User: The target is an amino acid racemase with this sequence: MPVRPPLHIGIVACSAEGAALCYRTICAEGAQRLGPHAHPEVSLHSLSLADYVACLERNDLAGVGALMLTSADRLARAGADFLICPDNTIHQALGHVLPQSPLPWLHIAEEVAAQAAARGLRRIGILGTRWLVDSPVYPDKLQARGLDYVRPAPADRDLLARVIMDELVYGVFKPESVALLQGVVARLRDAGCDAVVLGCTELPLVLNDANCVLPTLDSTRILARAALDRALA

The starting design is an 86-residue minibinder: MRSRQLDRLVREAERVAERVYREAGDSDGERRAEEFERLADEGDGAGFFRLAEELYRFAKRNDAAVAEARRFYRDLKYLRAQAMHS

This is the structural model for those sequences.
């Protein structure tokens, strides 16, 4: 039986770092599955990050949705079969996007929730920036699958925000700060969590299964793998 | 050991600080560059960001390499914005 060509993945990009990581993961893991240098066709469309920042500074989720739709329309014209967005925070705007979208989307938190469910995980601690931790992005998708979630205590949310924004974004990897983050994971374990989601691209630089008392769910790489799986299905 | 990203930021900070102070006719450029280095060695990203803002304000007051100081400060703001979108 001839193998059908993989579906064409469209990446709605926001930050360069997250989009590049997602793209590289699809390509590298595609080659592991399809043979040397092989991966699905990928198109990436990136409006200026400044446009997204301006909308978020105004709390304008409808505006964020409009930017995402602009990219979705262009990726549809480029021949993409489905869309992903490797930005946890702007998933808050998908309610403004989906009714008008020319293509179906994978949702980063849904893909994390699906993997959690498939692994028999029950209660997920949410790690990330303040914008993500405070949002309904993960709670909504976890609850829809009958899974529970725990947000870190307020002091631990402050700690996460400081380490990410004042250290990790500059490439500062202090052992003391990593130990403090590992402590946040331990407190989530004590609250009954059986895994944590790394809801940003910075936390996997310093947190992983080997150095945490709970399994870690790397949201960006999970999304990339889900996109690859769908393209090859 | 410092990441390659932090090394690049430090080199840029030092270059911008030295140029700003030279164009302002102020001999403190080397000392200011050393302050960026110290903050990076200490892992004090918040201090590093504040010093870049101070450098930009100094550049404006003295009409000295303002475009370079603005660009460097804006580049640091961009890195923070990327975390918001990660």
């Amino acid at each position: 039986m001839p193998v059908r060509p993989p579906l064409h993945i469209g990446i709605v990009a926001c930050s360069a770092e997250g989009a590049a990581l997602c793209y590289r993961t699809i390509c590298a893991e595609g080659a592991q599955r399809l043979g040397p240098h092989a991966h699905p066709e990928v198109s990436l469309h990136s409006l200026s990050l400044a446009d997204y920042v301006a909308c978020l500074e105004r709390n304008d989720l409808a505006g964020v949705g409009a930017l995402m739709l602009t990219s979705a329309d262009r990726l549809a014209r480029a021949g993409a079969d489905f869309l992903i967005c490797p930005d946890n925070t702007i998933h808050q705007a998908l309610g403004h996007v989906l009714p008008q979208s020319p293509l179906p989307w994978l949702h980063i938190a849904e893909e994390v929730a699906a993997q959690a469910a498939a692994r028999g995980l029950r209660r997920i601690g949410i790690l990330g920036t303040r914008w993500l931790v405070d949002s309904p992005v993960y709670p909504d998708k976890l609850q829809a699958r009958g899974l529970d979630y725990v947000r870190p205590a307020p002091a631990d949310r402050d700690l996460l925000a400081r380490v990410i924004m004042d250290e990790l974004v500059y490439g500062v990897f202090k052992p003391e700060s990593v130990a403090l983050l590992q402590g946040v994971v331990a407190r989530l374990r004590d609250a009954g969590c059986d895994a944590v989601v790394l809801g940003c691209t910075e936390l996997p630089l310093v947190l992983n299964d080997a150095n945490c008392v709970l399994p870690t769910l790397d949201s960006t790489r999970i999304l990339a793998r889900a996109a690859l799986d769908r393209a090859l299905a | 050991m410092r990441s390659r990203q932090l090394d690049r930021l430090v080199r840029e900070a030092e270059r911008v600080a030295e140029r700003v102070y030279r164009e302002a006719g102020d001999s403190d450029g080397e000392r200011r560059a050393e302050e960026f280095e110290r903050l990076a060695d200490e892992g004090d990203g918040a201090g590093f960001f504040r010093l870049a803002e101070e450098l930009y304000r100094f550049a404006k007051r003295n009409d000295a390499a303002v475009a370079e100081a603005r660009r460097f400060y804006r580049d640091l703001k961009y890195l923070r914005a990327q975390a918001m979108h990660s």

How does it sit on the target?

Model: All structures and binding changes described here are computed predictions, not laboratory measurements.

The binder's fourth helix carries much of the interface. At its end, binder M84 lies against target L56 and W131, and binder H85 occupies a pocket lined by target C14, L49, Y52, L56 and D87. The binder's last residue, S86, hydrogen bonds to target N88 and E202.

A second patch surrounds target Y170, which meets binder Q5, L9, L76, L79 and R80. Nearby, binder S3 and Q5 hydrogen bond to the target's backbone, and binder R80 forms a salt bridge with target D166.

User: Does binding get worse or better with the Q5I/G43F/A46Y variant?

Model: Far worse, by prediction, so the starting design remains the parent. Binder Q5 hydrogen bonds to the backbone of target V169 and G171, which an isoleucine side chain cannot do. Binder G43, in a loop, grazes target E167, V172 and K174, and binder A46, in helix 3, rests against target D166. Aromatic rings might crowd both places, but the variant has no reliable docked arrangement, and no single mutation can be blamed.

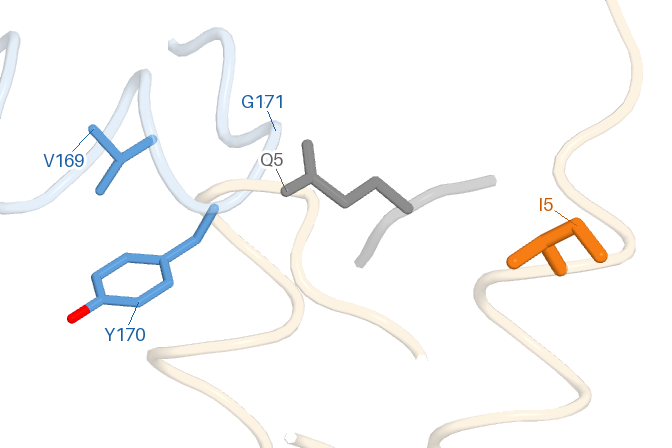
Binder Q5I overlaid on the parent's pose near target V169, Y170 and G171, with the old side chain gray, the new one orange and target residues blue. Dashes in these pictures mark polar contacts in a single prediction; only those that persist from model to model count as bonds in the text.

User: With Q82H, would the binder hold the target more firmly?

Model: No, it is predicted to hold less firmly, and Q82 stays. This helix 4 glutamine touches target S15 and hydrogen bonds to the backbone of target E17. A stiffer histidine ring may miss the bond that the flexible amide reaches, though the variant's placement is too uncertain to tell.

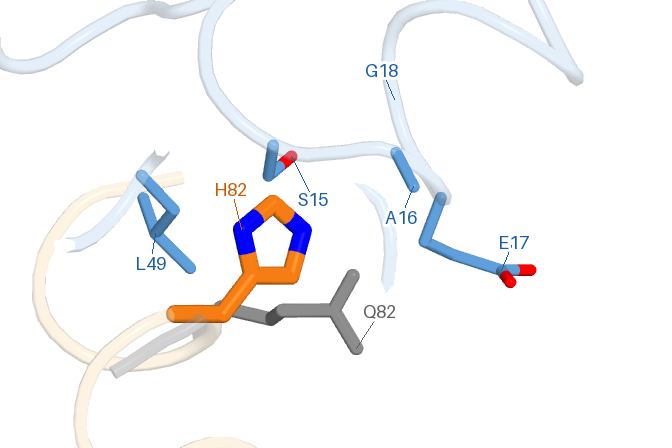
Binder Q82H overlaid on the parent's pose near target S15, A16, E17 and L49.

User: Does R74E make this a better binder?

Model: Yes, the prediction says it does, and R74E joins the parent. Binder position 74 is in helix 4, but neither residue keeps a contact with the target, so the contacts don't explain the gain. Reversing the charge might affect the helix itself or longer-range electrostatics.

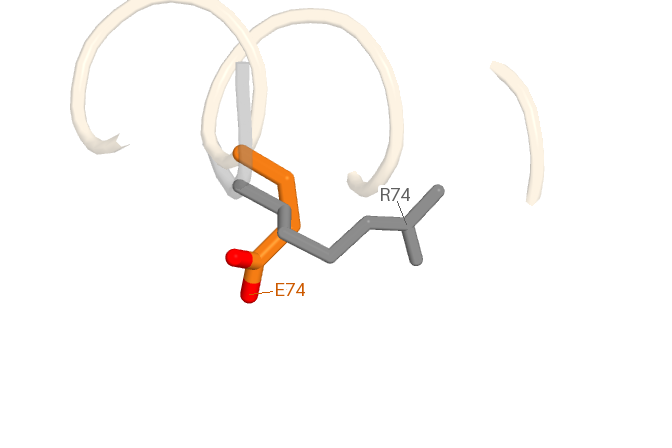
Binder R74E, with no target residue close enough to be drawn.

User: What happens to binding in the R80K variant?

Model: It is expected to stay put, so the parent keeps R80. From helix 4, lysine preserves the salt bridge to target D166, the packing against target M165 and the hydrogen bond to that residue's backbone. It loses contact with target Y170 at no evident cost. Either long, positively charged side chain seems to serve.

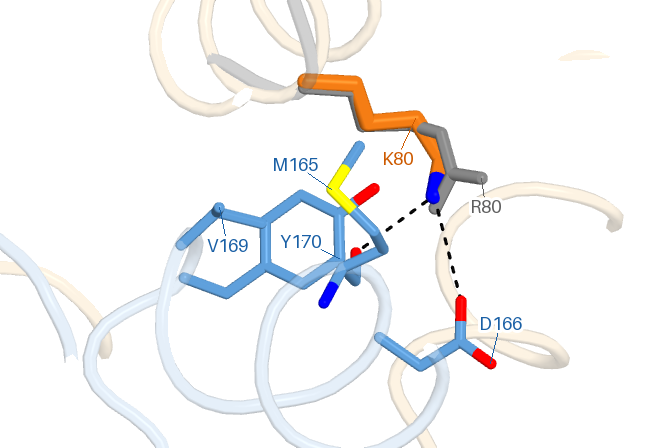
Binder R80K beside target M165, D166, V169 and Y170.

User: Does H85F damage the interface?

Model: No, it benefits predicted binding and is carried forward. Binder F85 gives up histidine's hydrogen bond to target D87, but keeps the packing partners and the bond from its own backbone to target S15. It also reaches target V53 and I90. The pocket is largely hydrophobic, so the added nonpolar contact plausibly outweighs the lost polar bond.

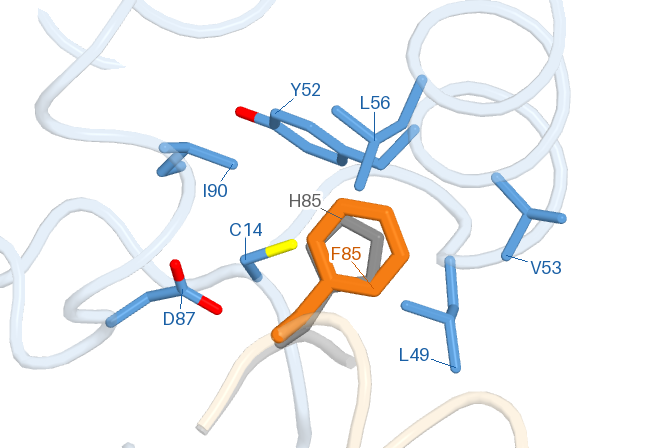
Binder H85F among target C14, L49, Y52, V53, L56, D87 and I90.

User: Is binding worse or better with Q82Y/A83V/F85Y?

Model: Far worse in the prediction, and the parent stands. All three sit near the end of helix 4. In the parent, binder Q82 bonds to the backbone of target A16 and E17, binder A83 touches target M165, and binder F85 fills the pocket. Each mutation adds bulk where space may be short, but no dependable complex emerges, and their effects can't be separated here.

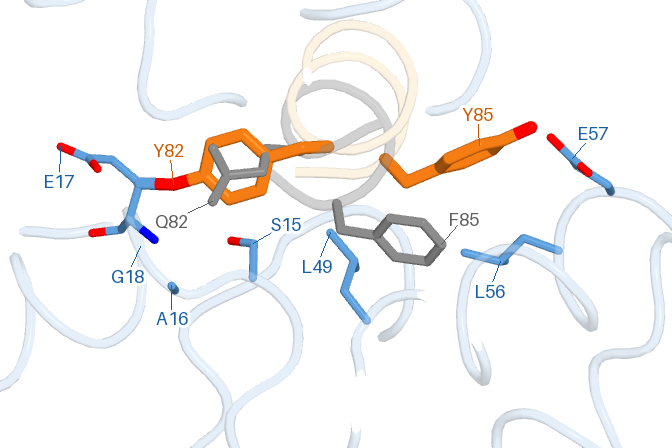
Binder F85Y and Q82Y near target S15, A16, E17, L49 and L56.

User: Would F85Y alone give a firmer hold?

Model: No, the modelled hold is far weaker, and F85 stays. Tyrosine retains only target V53 and L56 from the pocket and loses the backbone bond to target S15. Its neighbors shift too: binder M84 loses its bond to target T89 and binder S86 leaves target C200 and T201, while binder A83 and M84 pick up other contacts.

The added hydroxyl seems poorly tolerated in this mostly nonpolar space. That could suffice to explain the preceding triple variant, without clearing its other two mutations.

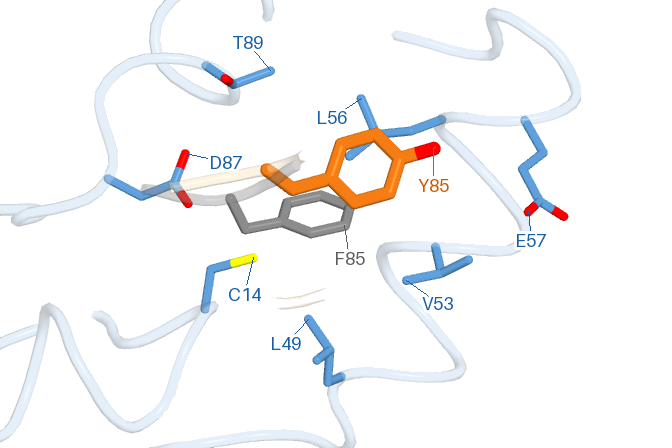
Binder F85Y near target C14, L49, V53, L56, D87 and T89.

User: Does G45V improve the binder?

Model: No, it gives a far worse one by prediction, and is dropped. Binder G45, in helix 3, only brushes target D166 and Y170 in the parent. The valine variant can't be placed with confidence, so the reason is an inference: glycine may allow a close approach that a branched side chain blocks.

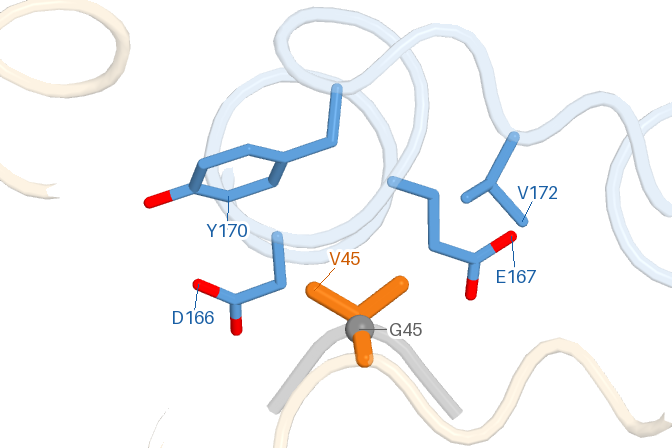
Binder G45V near target D166, E167, Y170 and V172.

User: What happens with R80K now that the parent has F85?

Model: Predicted binding again stays level, and R80 remains. Lysine makes the same interactions with target M165 and D166, and this time also keeps the contact with target Y170. The two basic residues look interchangeable in both backgrounds.

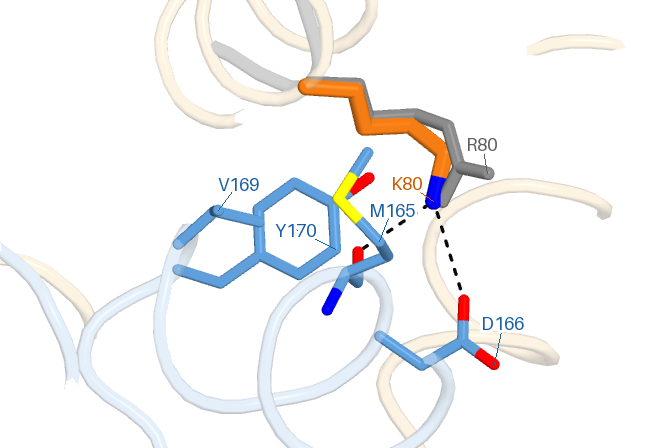
Binder R80K with target M165, D166, V169 and Y170.

User: Does S3G/E42K/F49L harm the interface?

Model: Yes, computed binding suffers greatly, so none is kept. Binder S3, in the opening loop, bonds to the backbone of target G171 and lies against target F173. Glycine leaves only a faint touch on G171, and binder Q5 also loses its bond to target V169.

Binder position 42, in helix 2, skims target K174 both before and after, as binder position 49, in helix 3, does target Y170. The visible losses suggest a loosened N-terminus, but S3G is not tested alone.

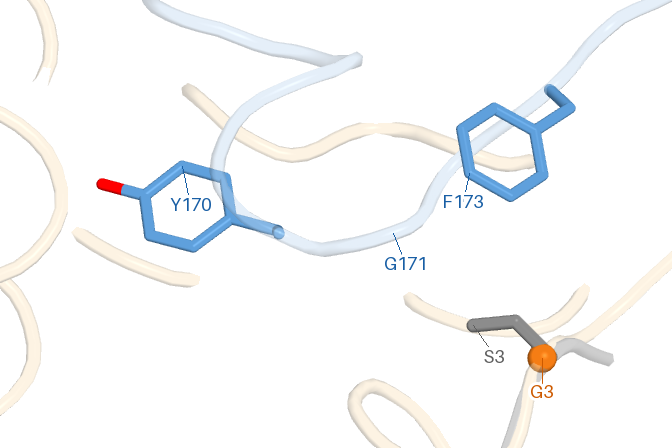
Binder S3G beside target Y170, G171 and F173.

User: Does binding get worse or better with Q5R?

Model: Neither, according to the prediction, and Q5 stays. In helix 1, arginine keeps the backbone bond to target V169 and the contact with target Y170. It gains a salt bridge to target E17, which binder Q82 now also leans against, but loses the bond to target G171. These changes may roughly cancel.

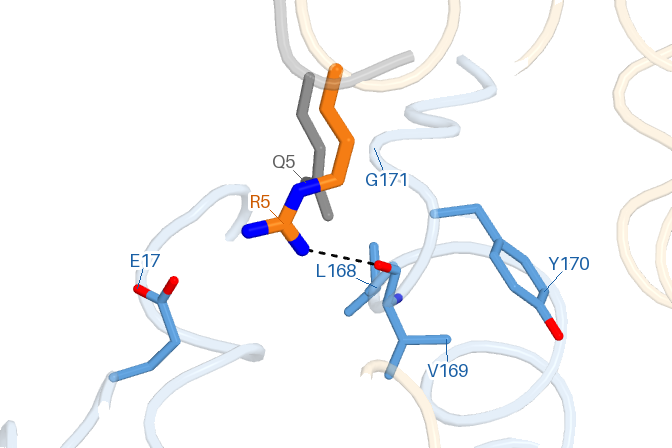
Binder Q5R near target E17, V169, Y170 and G171.

User: Would S27D make the binder hold on more firmly?

Model: No, it is expected to hold about as firmly as before, and the parent is unchanged. Binder position 27 lies in a loop with no lasting target contact as serine or aspartate, so the new charge has no evident partner.

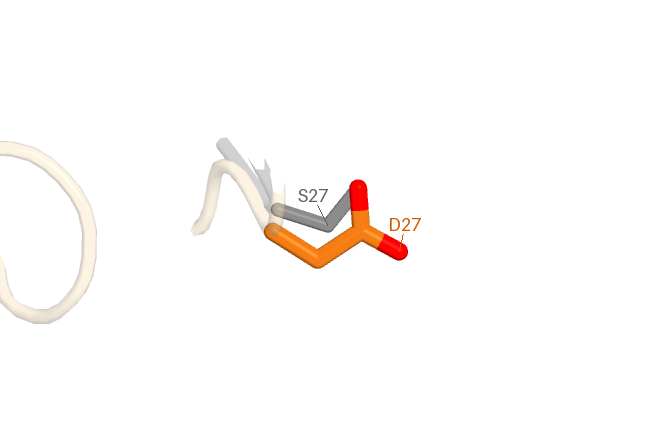
Binder S27D, with no target residue near enough to show.

User: Does R80I make a better binder?

Model: No, a far worse one is predicted, and it is set aside. Isoleucine still touches target Y170, but loses the salt bridge to target D166 and both interactions with target M165. A new contact between binder A83 and target V169 doesn't compensate. Since lysine is tolerated, this position appears to need reach and a positive, hydrogen-bonding tip.

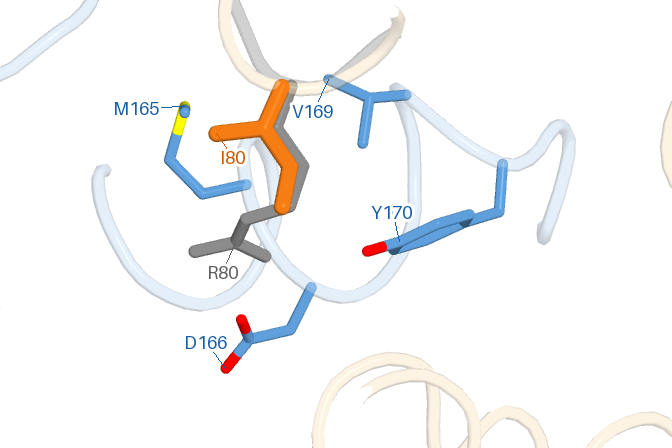
Binder R80I beside target M165, D166, V169 and Y170.

User: What happens to binding with L9Q/L76Q/F85L?

Model: It is predicted to fall sharply, so the parent stays. Binder L9 and L76, from helices 1 and 4, both rest against target Y170. As glutamines, the first loses steady contact and the second hardly reaches it. Binder L85 stays in the pocket but no longer meets target V53, D87 or I90.

Binder S3 and Q5 also lose contacts, while binder L6 and G45 gain some. Making the surroundings of the target's tyrosine polar is a plausible cause, though the share due to F85L is unknown.

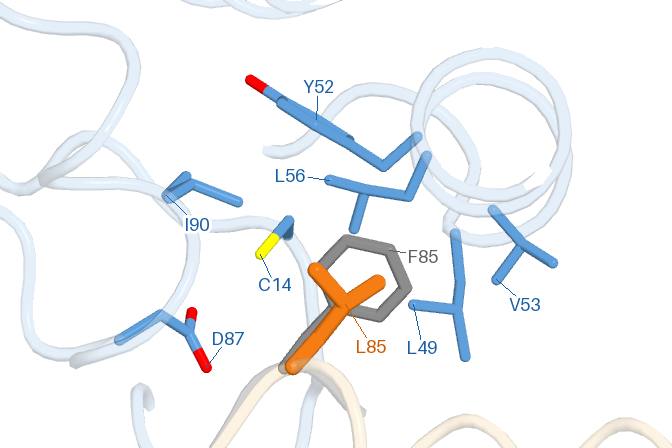
Binder F85L among target C14, L49, Y52, V53, L56 and I90.

User: Does A67R damage the interface?

Model: No, modelled binding holds, but without a gain the mutation isn't kept. Binder position 67 is on a part of helix 4 where neither alanine nor the much longer arginine engages the target consistently.

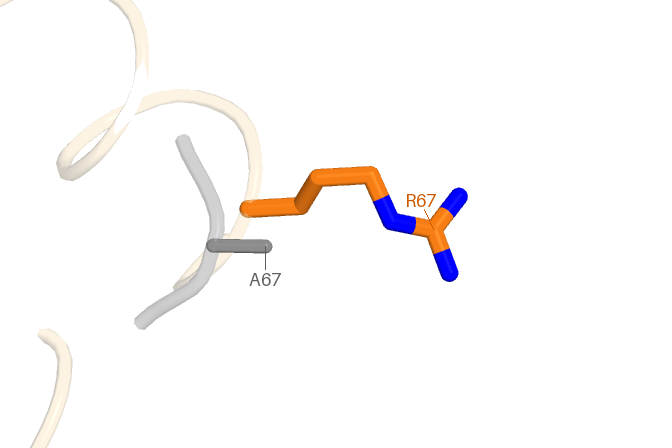
Binder A67R, with no target residue within drawing distance.

User: Is binding worse or better with S86L?

Model: Worse, as predicted, and S86 stays. In the parent, this terminal serine hydrogen bonds to target E202, and its backbone bonds to target D87, N88 and T201. Leucine lies against target E17, C200, T201 and E202, but of those bonds keeps only the one to N88. Binder F85 also loses its bond to target S15. A small polar residue seems to suit this acidic corner better than a larger greasy one.

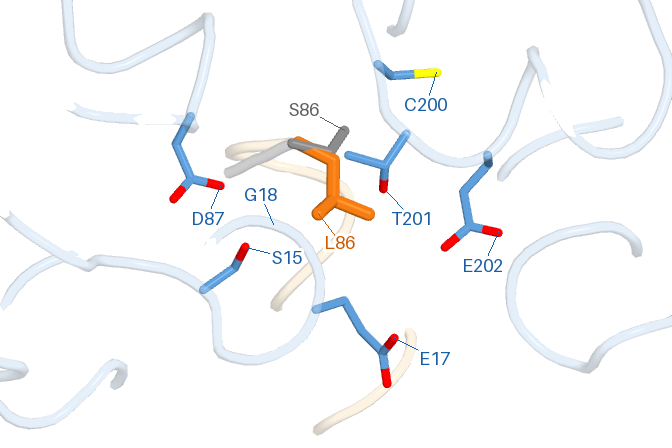
Binder S86L near target E17, D87, C200, T201 and E202.

User: Would the binder hold more firmly with E14R/R80K/F85V?

Model: Yes, a firmer hold is predicted, and all three enter the parent. Binder position 14, in helix 1, has no stable target contact either way, and binder K80 keeps arginine's interactions.

Binder V85 touches target C14, S15, L49 and I90, covering less of the pocket than phenylalanine. Its backbone, however, now bonds to the backbones of target N88 and T89 in place of the bond to S15. Binder M84 reaches target V53, and binder S86 adds a bond to the backbone of target N88 while losing its packing against T201. The smaller valine may let the chain's end settle closer, but neither F85V nor E14R is tested alone, so the gain belongs to the set.

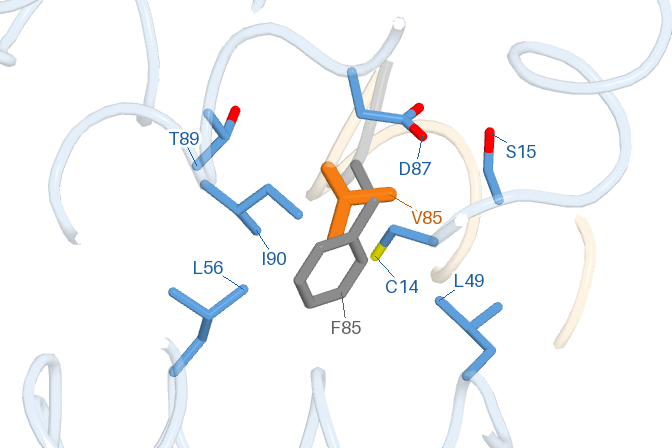
Binder F85V among target C14, S15, L49, T89 and I90.

User: Does L79E make this a better binder?

Model: No, the prediction is for a far worse one, and L79 stays. This helix 4 leucine sits against target Y170. Glutamate would put a charge into the hydrophobic cluster around that ring, which is probably costly, although there is no trustworthy pose to show it.

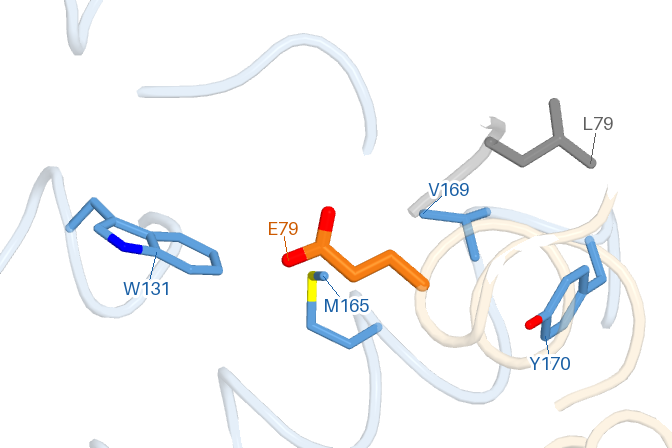
Binder L79E overlaid on the parent's pose near target W131, M165, V169 and Y170.

User: Which design is best overall, and what does this target want from a binder?

Model: The best carries E14R/R74E/R80K/H85V relative to the start. Its predicted binding is far better, and its interface is confidently modelled. Its sequence is: MRSRQLDRLVREARRVAERVYREAGDSDGERRAEEFERLADEGDGAGFFRLAEELYRFAKRNDAAVAEARRFYEDLKYLKAQAMVS

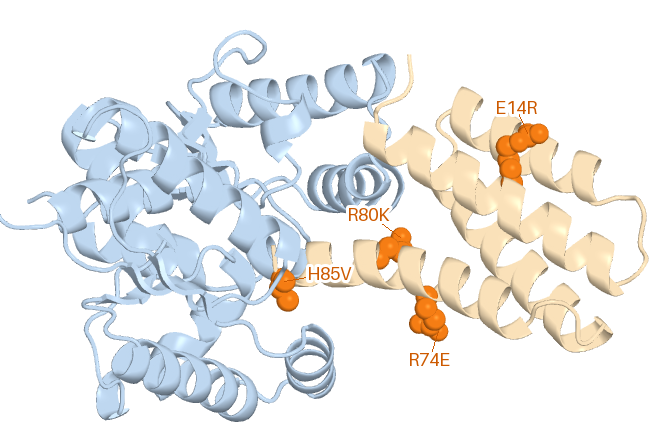
The whole final complex, with the target pale blue, the binder pale orange and side chains that differ from the start as orange spheres.

The predictions favor two anchors. The first is the binder's C-terminus, with a nonpolar residue at 85 in the pocket formed by target C14, L49 and I90: phenylalanine, or valine in the final combination. Around it, they favor keeping binder Q82 for its bonds to the target's backbone, M84 for hydrophobic packing, and a small polar S86 beside target E202.

The second is the target stretch from M165 to F173. Here they favor binder leucines at 9, 76 and 79 around target Y170, arginine or lysine at binder 80 facing target D166, and hydrogen bond donors at binder 3 and 5. The evidence for positions 3, 9 and 76 comes only from combined mutations.

In the binder, the predictions advise against tyrosine at 85, histidine at 82, leucine at 86, a negative charge at 79, a short nonpolar residue at 80 and a branched side chain in place of G45.